# Side-chain replacements in a nanobody against a Saccharibacter heavy metal transporter

A methionine on a helix, within reach of several nanobody side chains, marks the binding site on this target, a heavy metal transporter from Saccharibacter (possibly a single domain of it). The site continues from that helix through a loop and along a strand. All structures and binding effects described here are computed, and none has been measured.

Target sequence: MTKTVRIALEGLTCDGCVSSLTTAFMTNPAVESVTVTRDPSQATVTYNPAETTAEALCSLVDDAGFEGTVSES

Starting nanobody: DVQLVESGGGLVQPGGSLRLSCAYSGSSSFLHSADWYRQAPGKERELVAGIRRDLKTGADSTNYADSVKGRFTISRDSAKNTVYLQMNSLKPEDTAVYYCNAVFMSYTSASRYWGQGTQVTVSS

Numbering is sequential along each chain and follows no antibody scheme. At the start, the nanobody engages the target mainly through its third binding loop, CDR3, which pairs backbone to backbone with the strand and sets side chains against Met26 and nearby helix residues. Each variant is made from, and compared with, the working design, meaning the best so far. Replaced residues always belong to the nanobody.

Variant 1. Threonine goes in place of Ser109, a CDR3 residue that hydrogen-bonds to target Thr35. Predicted affinity holds about steady, and serine stays. Threonine makes the same bond with its own hydroxyl, so the added methyl group seems to contribute little.

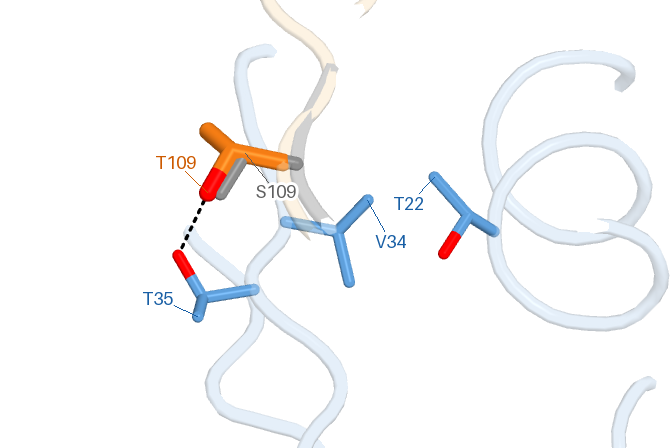
Threonine (orange) in place of Ser109 (gray), with target Thr22, Val34 and Thr35 in blue. Here and below, any dashes link polar atoms that lie close in one sampled model; some don't hold up in repeat predictions, and the text doesn't count them.

Variant 2. In CDR2, asparagine takes the place of Arg52, which only grazes target Thr27. The variant comes out about level in the prediction and is set aside. Asparagine has no lasting contact with the target, suggesting that the original touch is worth little.

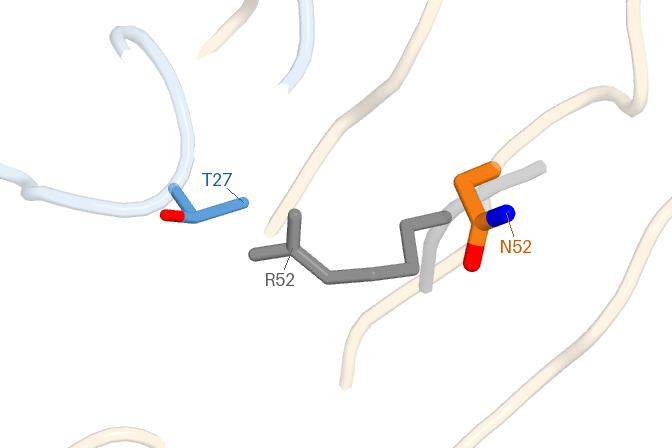
Asparagine in place of Arg52, with target Thr27.

Variant 3. Methionine stands in place of Val103, a CDR3 residue resting against target Met26. The modelled interaction gets weaker, so valine remains. The new side chain still meets Met26, and the contacts alone do not explain the loss. A short, rigid side chain may simply fit here at less cost than a long, flexible one.

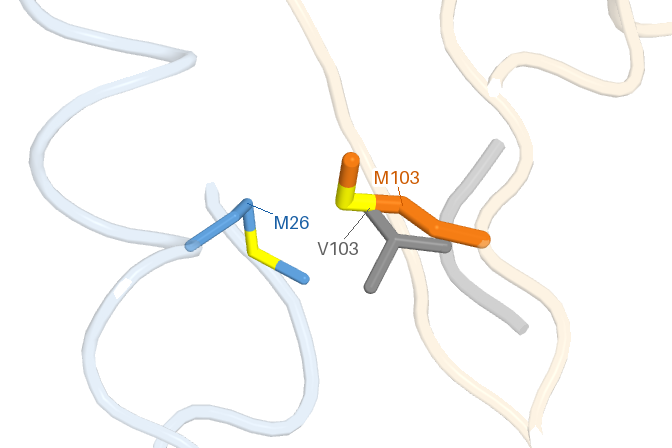
Methionine in place of Val103, with target Met26.

Variant 4. Lysine goes in place of Arg112 in CDR3. The arginine hydrogen-bonds to the backbone of target Met26, Asn28, Pro29 and Val31, lies against Met26, Pro29 and Glu32, and pairs its own backbone with that of Glu32. Predicted affinity falls sharply, and arginine is kept. The variant cannot be placed reliably on the target. Since lysine is also positive, the likely requirement is arginine's flat guanidinium group, which donates hydrogen bonds in several directions.

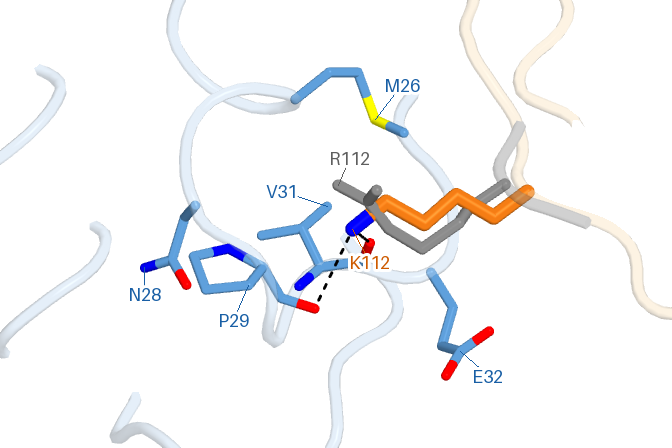
Lysine in place of Arg112, with target Met26, Asn28, Pro29, Val31 and Glu32.

Variant 5. Histidine takes the place of the same Arg112, which reaches the target backbone where the helix turns into the loop. This is a far poorer predicted binder and is dropped. No dependable arrangement of the complex emerges. Histidine is shorter and mostly uncharged, and probably cannot span the same backbone oxygens.

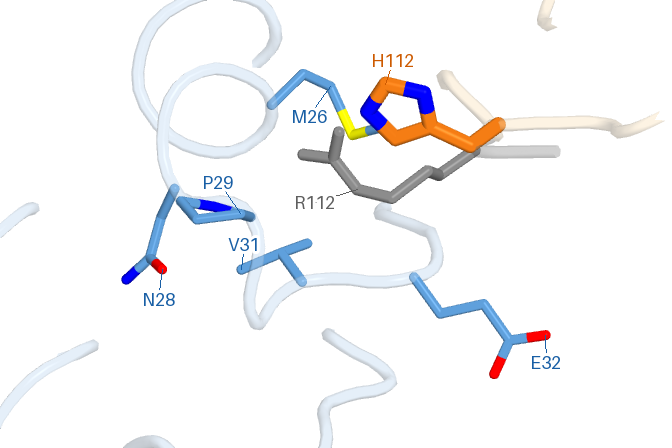
Histidine in place of Arg112, with target Met26, Asn28, Pro29, Val31 and Glu32.

Variant 6. The replacement is tryptophan in place of Tyr107, a CDR3 residue that leans on target Asp15 and hydrogen-bonds to its side chain and backbone. The prediction hardly moves, and tyrosine stays. Tryptophan merely brushes target Val18, so the bonds to Asp15 appear dispensable.

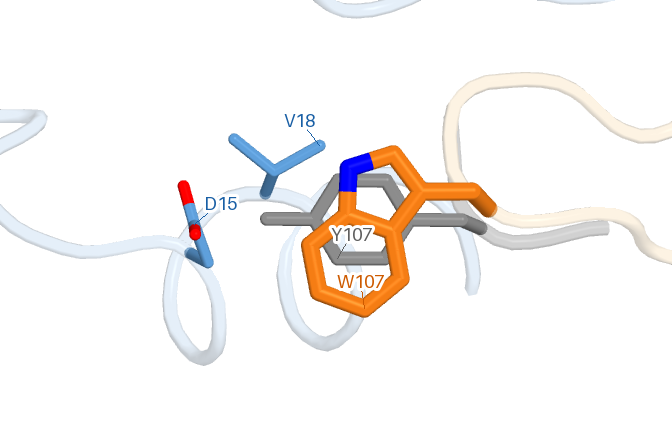
Tryptophan in place of Tyr107, with target Asp15 and Val18.

Variant 7. Threonine goes in place of Leu55, a CDR2 residue in faint contact with target Ser19. The modelled interaction is about as strong as before, and the working design stands. Threonine makes no persistent contact. A salt bridge appears elsewhere, between nanobody Arg45 and target Glu51, without evident net benefit.

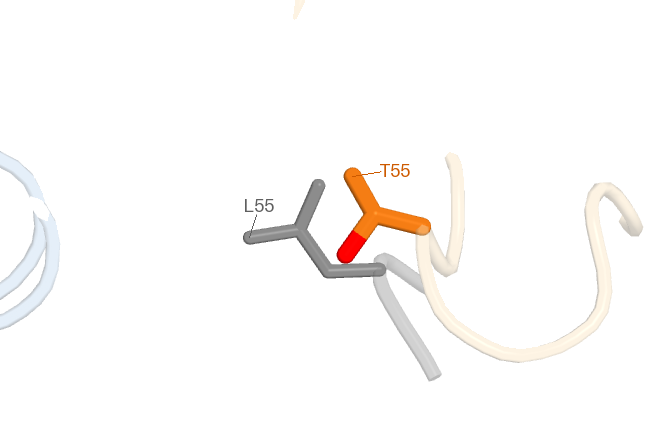
Threonine in place of Leu55, with the earlier nanobody laid onto the new pose and no target residue near enough to draw.

Variant 8. In CDR1, threonine takes the place of His32, which just reaches target Thr23. Predicted affinity is essentially unchanged, so the replacement is not adopted. Threonine has no firm contact with the target, while nanobody Met105 trades target Thr23 for Ser19. These small shifts may be unimportant or may cancel.

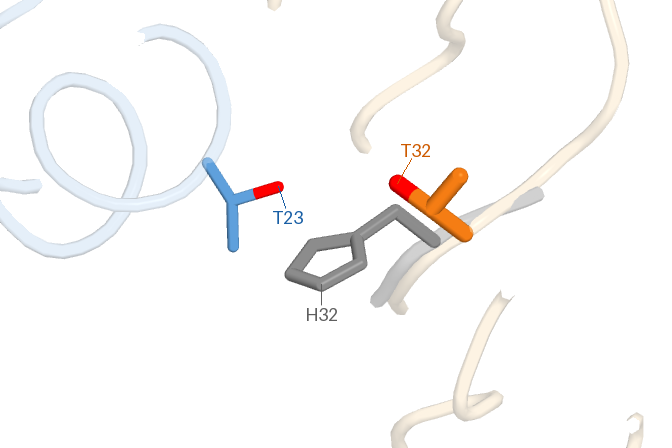
Threonine in place of His32, with target Thr23.

Variant 9. Asparagine stands in place of Thr108, a CDR3 residue that sits against target Val18 and pairs backbone to backbone with Val36. The variant comes out ahead in the prediction and becomes the working design. Asparagine gives up Val18 but keeps the pairing and adds a side-chain hydrogen bond to the Val36 backbone, which plausibly secures CDR3 along the strand. Next door, nanobody Ser109 now rests on target Thr35 without bonding to it.

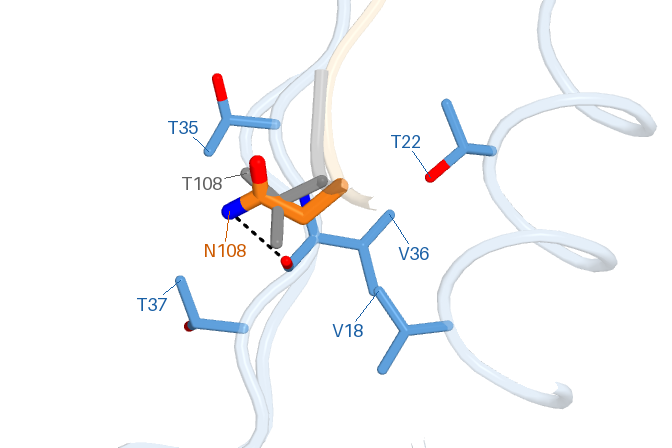
Asparagine in place of Thr108, with target Val18, Thr22, Thr35, Val36 and Thr37.

Variant 10. With Asn108 carried forward, tryptophan goes in place of Arg112, still bonded to the backbone of target Met26 and the following loop. The modelled interaction gets much weaker, and arginine stays. The prediction settles on no trustworthy complex. A broad, flat ring apparently cannot substitute for arginine's array of hydrogen-bond donors.

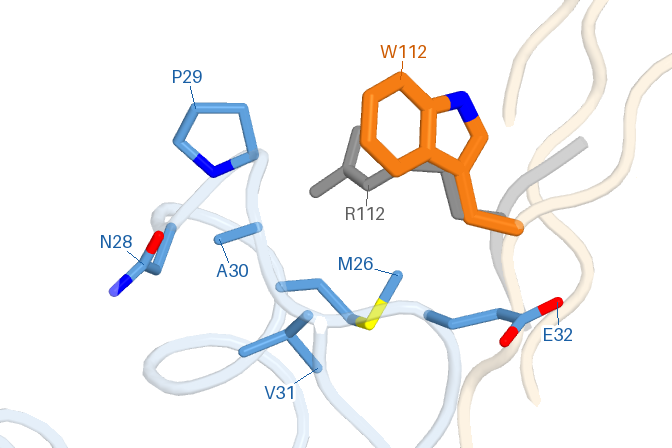
Tryptophan in place of Arg112, with target Met26 and Asn28 through Glu32.

Variant 11. Glutamine takes the place of Tyr107, which in this working design only skims target Val18, Ser19 and Thr22. The two are comparable predicted binders, and tyrosine is retained. Glutamine's backbone hydrogen-bonds to target Ser19, and nanobody Ser109 returns from resting on Thr35 to bonding with it. Position 107 does not seem to need a ring.

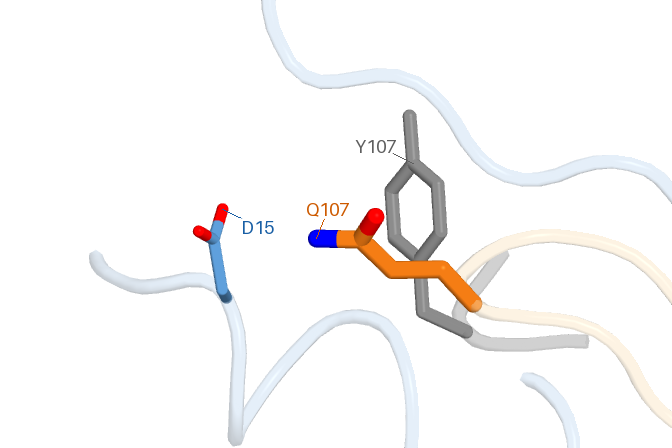
Glutamine in place of Tyr107, with target Asp15.

Variant 12. Valine goes in place of Arg112, whose long side chain lies along target Met26 and Pro29 and bonds to the loop backbone. The variant comes out far behind in the prediction and is discarded. Its position on the target is uncertain, probably because valine has neither the reach nor the side-chain donors to hold the loop.

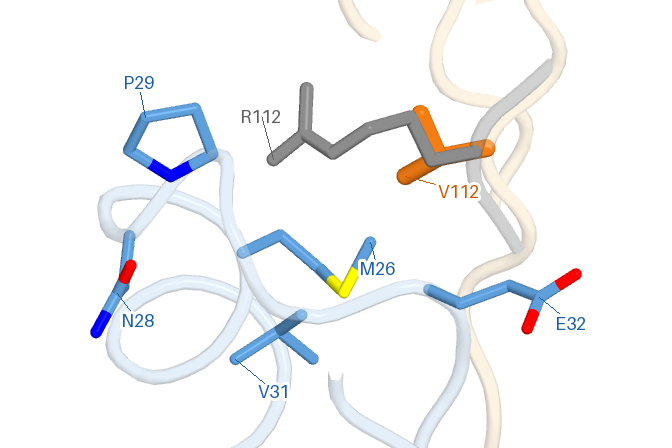
Valine in place of Arg112, laid onto the earlier design's pose, with target Met26, Asn28, Pro29, Val31 and Glu32.

Variant 13. The replacement is tyrosine in place of Leu55, which now lightly touches target Ser19 and Thr23. Little changes in predicted affinity, and leucine remains. Despite its size, tyrosine finds no stable contact. As with threonine here, losing leucine's light touch seems to cost little.

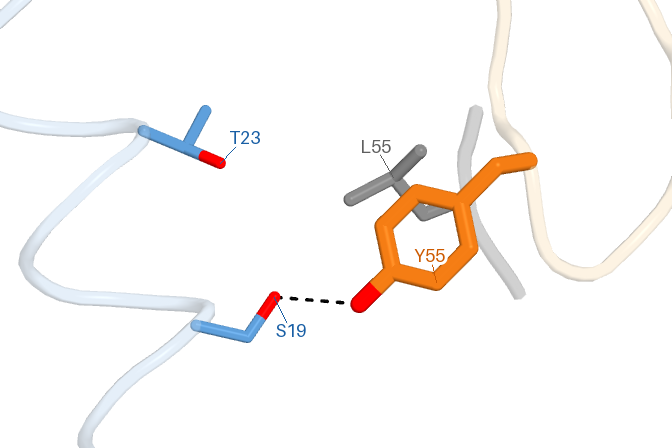
Tyrosine in place of Leu55, with target Ser19 and Thr23.

Variant 14. Isoleucine takes the place of Ala110, a CDR3 residue that nestles against target Met26 and pairs its backbone with that of Val34. Predicted affinity falls steeply, so alanine is kept. No reliable binding geometry is found. The backbone pairing probably points this side chain into a tight space, where a branched group would push the chains apart.

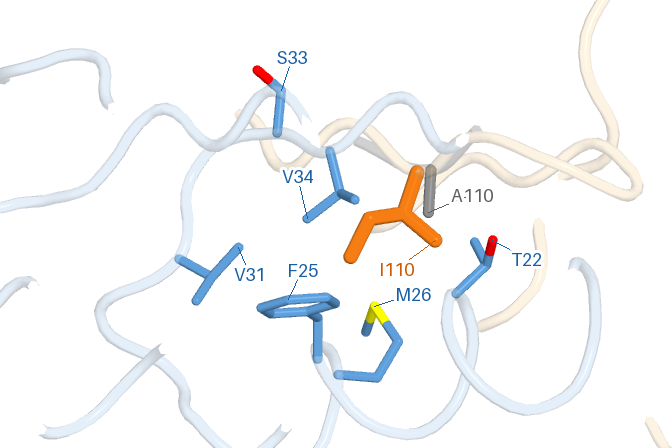
Isoleucine in place of Ala110, with target Thr22, Phe25, Met26, Val31, Ser33 and Val34.

Variant 15. Lysine goes in place of Arg112, this time alongside Asn108, where arginine has the same contacts from target Met26 to Glu32. The result is a much poorer predicted binder and is not kept. Lysine holds on to Glu32 and bonds to the backbone of Pro29 and Val31, but loses the bonds to Met26 and Asn28 and the close fit against Met26 and Pro29. Nanobody Val103 also leaves Met26. An amino group seems able to do only part of the guanidinium's job.

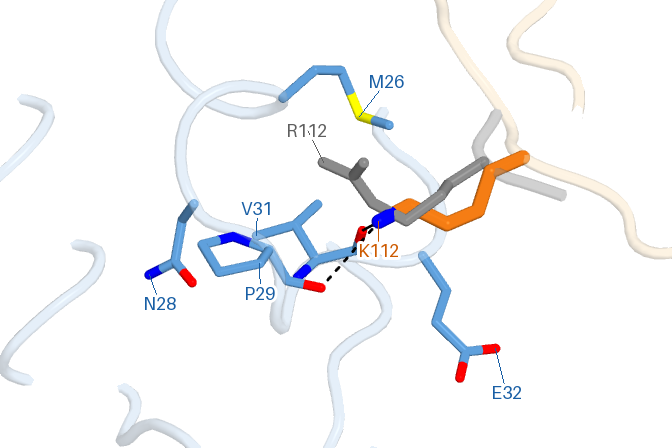
Lysine in place of Arg112 in the Asn108 design, with target Met26, Asn28, Pro29, Val31 and Glu32.

Variant 16. Phenylalanine stands in place of His32, the CDR1 residue in glancing contact with target Thr23. Predicted affinity rises, and this variant is the new working design. The ring settles against Thr23, while nanobody Leu55 closes onto the same residue and Met105 gains target Ser19. A nonpolar ring likely suits the methyl group of Thr23 better than histidine or the small threonine does, and may help seat its neighbors on the helix.

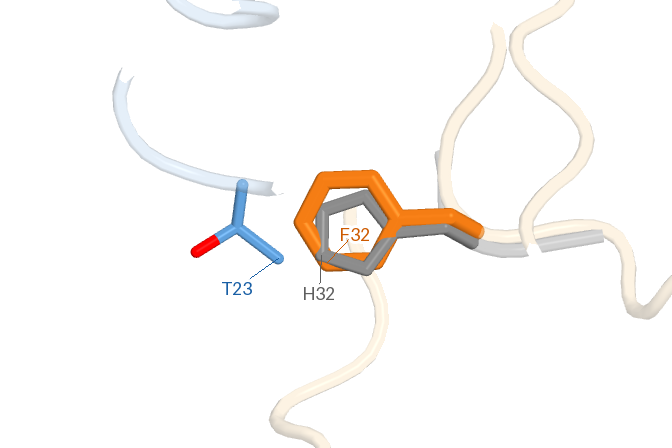
Phenylalanine in place of His32, with target Thr23.

Variant 17. In CDR3, threonine takes the place of Met105, which stretches across target Ser19, Thr22 and Thr23. The modelled interaction keeps roughly its strength, and methionine stays. Threonine only grazes Thr23, and nanobody Leu55 loses its hold there too. The contacts do not explain why these losses cost so little.

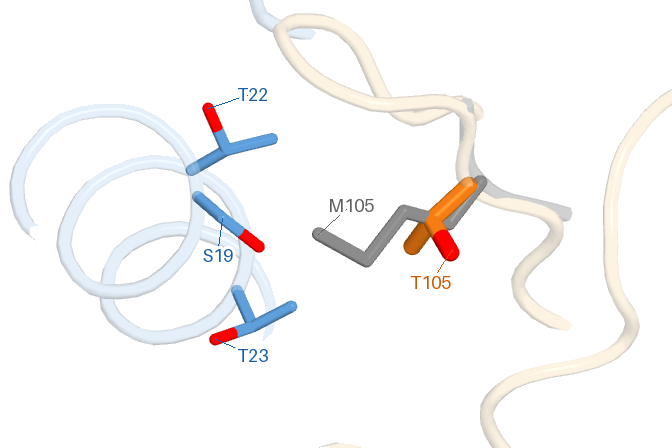
Threonine in place of Met105, with target Ser19, Thr22 and Thr23.

Variant 18. Threonine goes in place of Ser109, which rests against target Thr35 in the design carrying Phe32 and Asn108. Neither version comes out clearly ahead in the prediction, so serine remains. Threonine hydrogen-bonds to Thr35, suggesting that a bond and a simple touch serve about equally here.

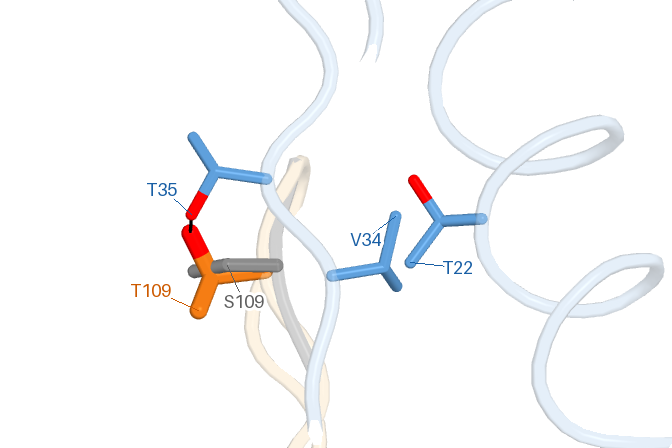
Threonine in place of Ser109 in the Phe32 and Asn108 design, with target Thr22, Val34 and Thr35.

Variant 19. Histidine takes the place of Ser29, a CDR1 residue with no regular contact with the target. Predicted affinity stays about where it is, and the replacement is left out. Histidine makes no lasting contact either, so this position probably lies outside the interface.

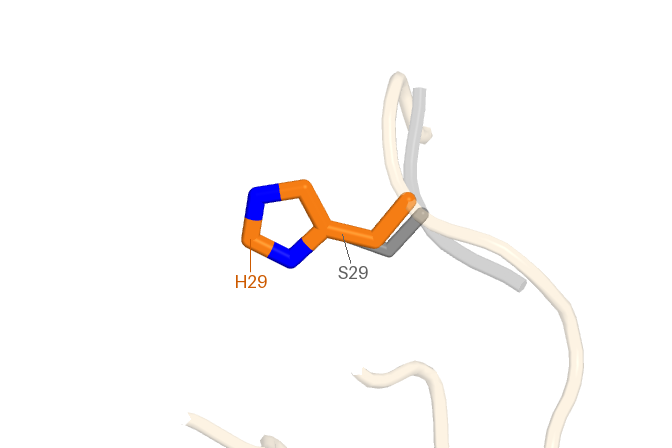
Histidine in place of Ser29, with no target residue near enough to draw.

The best design overall carries asparagine in place of Thr108 and phenylalanine in place of His32. It is a better predicted binder than the starting nanobody, and its interface is modelled with moderate confidence.

Final nanobody: DVQLVESGGGLVQPGGSLRLSCAYSGSSSFLFSADWYRQAPGKERELVAGIRRDLKTGADSTNYADSVKGRFTISRDSAKNTVYLQMNSLKPEDTAVYYCNAVFMSYNSASRYWGQGTQVTVSS

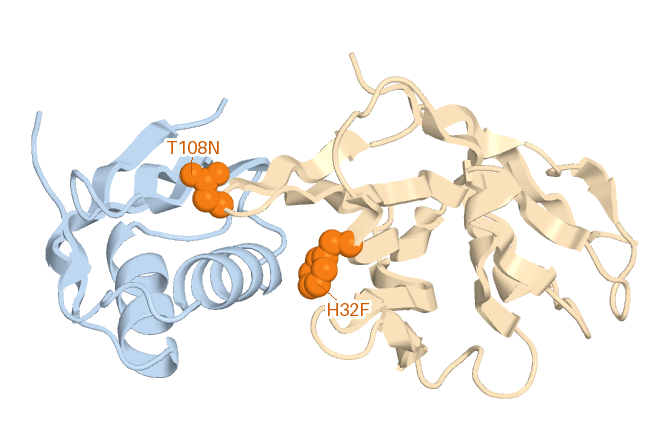
The whole final complex, with the target in pale blue, the nanobody in pale orange, and the Phe32 and Asn108 side chains as orange spheres.

For this target, the predictions favor a CDR3 that runs along the strand, with nanobody positions 108, 110 and 112 pairing with the backbone of target Val36, Val34 and Glu32. Position 112 calls for arginine, whose side chain bonds to the backbone at the end of the helix and in the loop. Against target Met26, compact nonpolar side chains are preferred: alanine at 110 and valine at 103. At 108, asparagine is favored over threonine, probably for its extra bond to the strand. At nanobody position 32, the predictions favor phenylalanine, a nonpolar ring covering target Thr23.

The replacements to avoid, by the same predictions, are lysine, histidine, tryptophan or valine at 112, the bulk of isoleucine at 110 and, less severely, methionine at 103. Nanobody positions 29, 52, 55, 105, 107 and 109 accept the replacements tried with little predicted effect, so they appear to offer room for variation while the strand pairing and the side chains around target Met26 are preserved.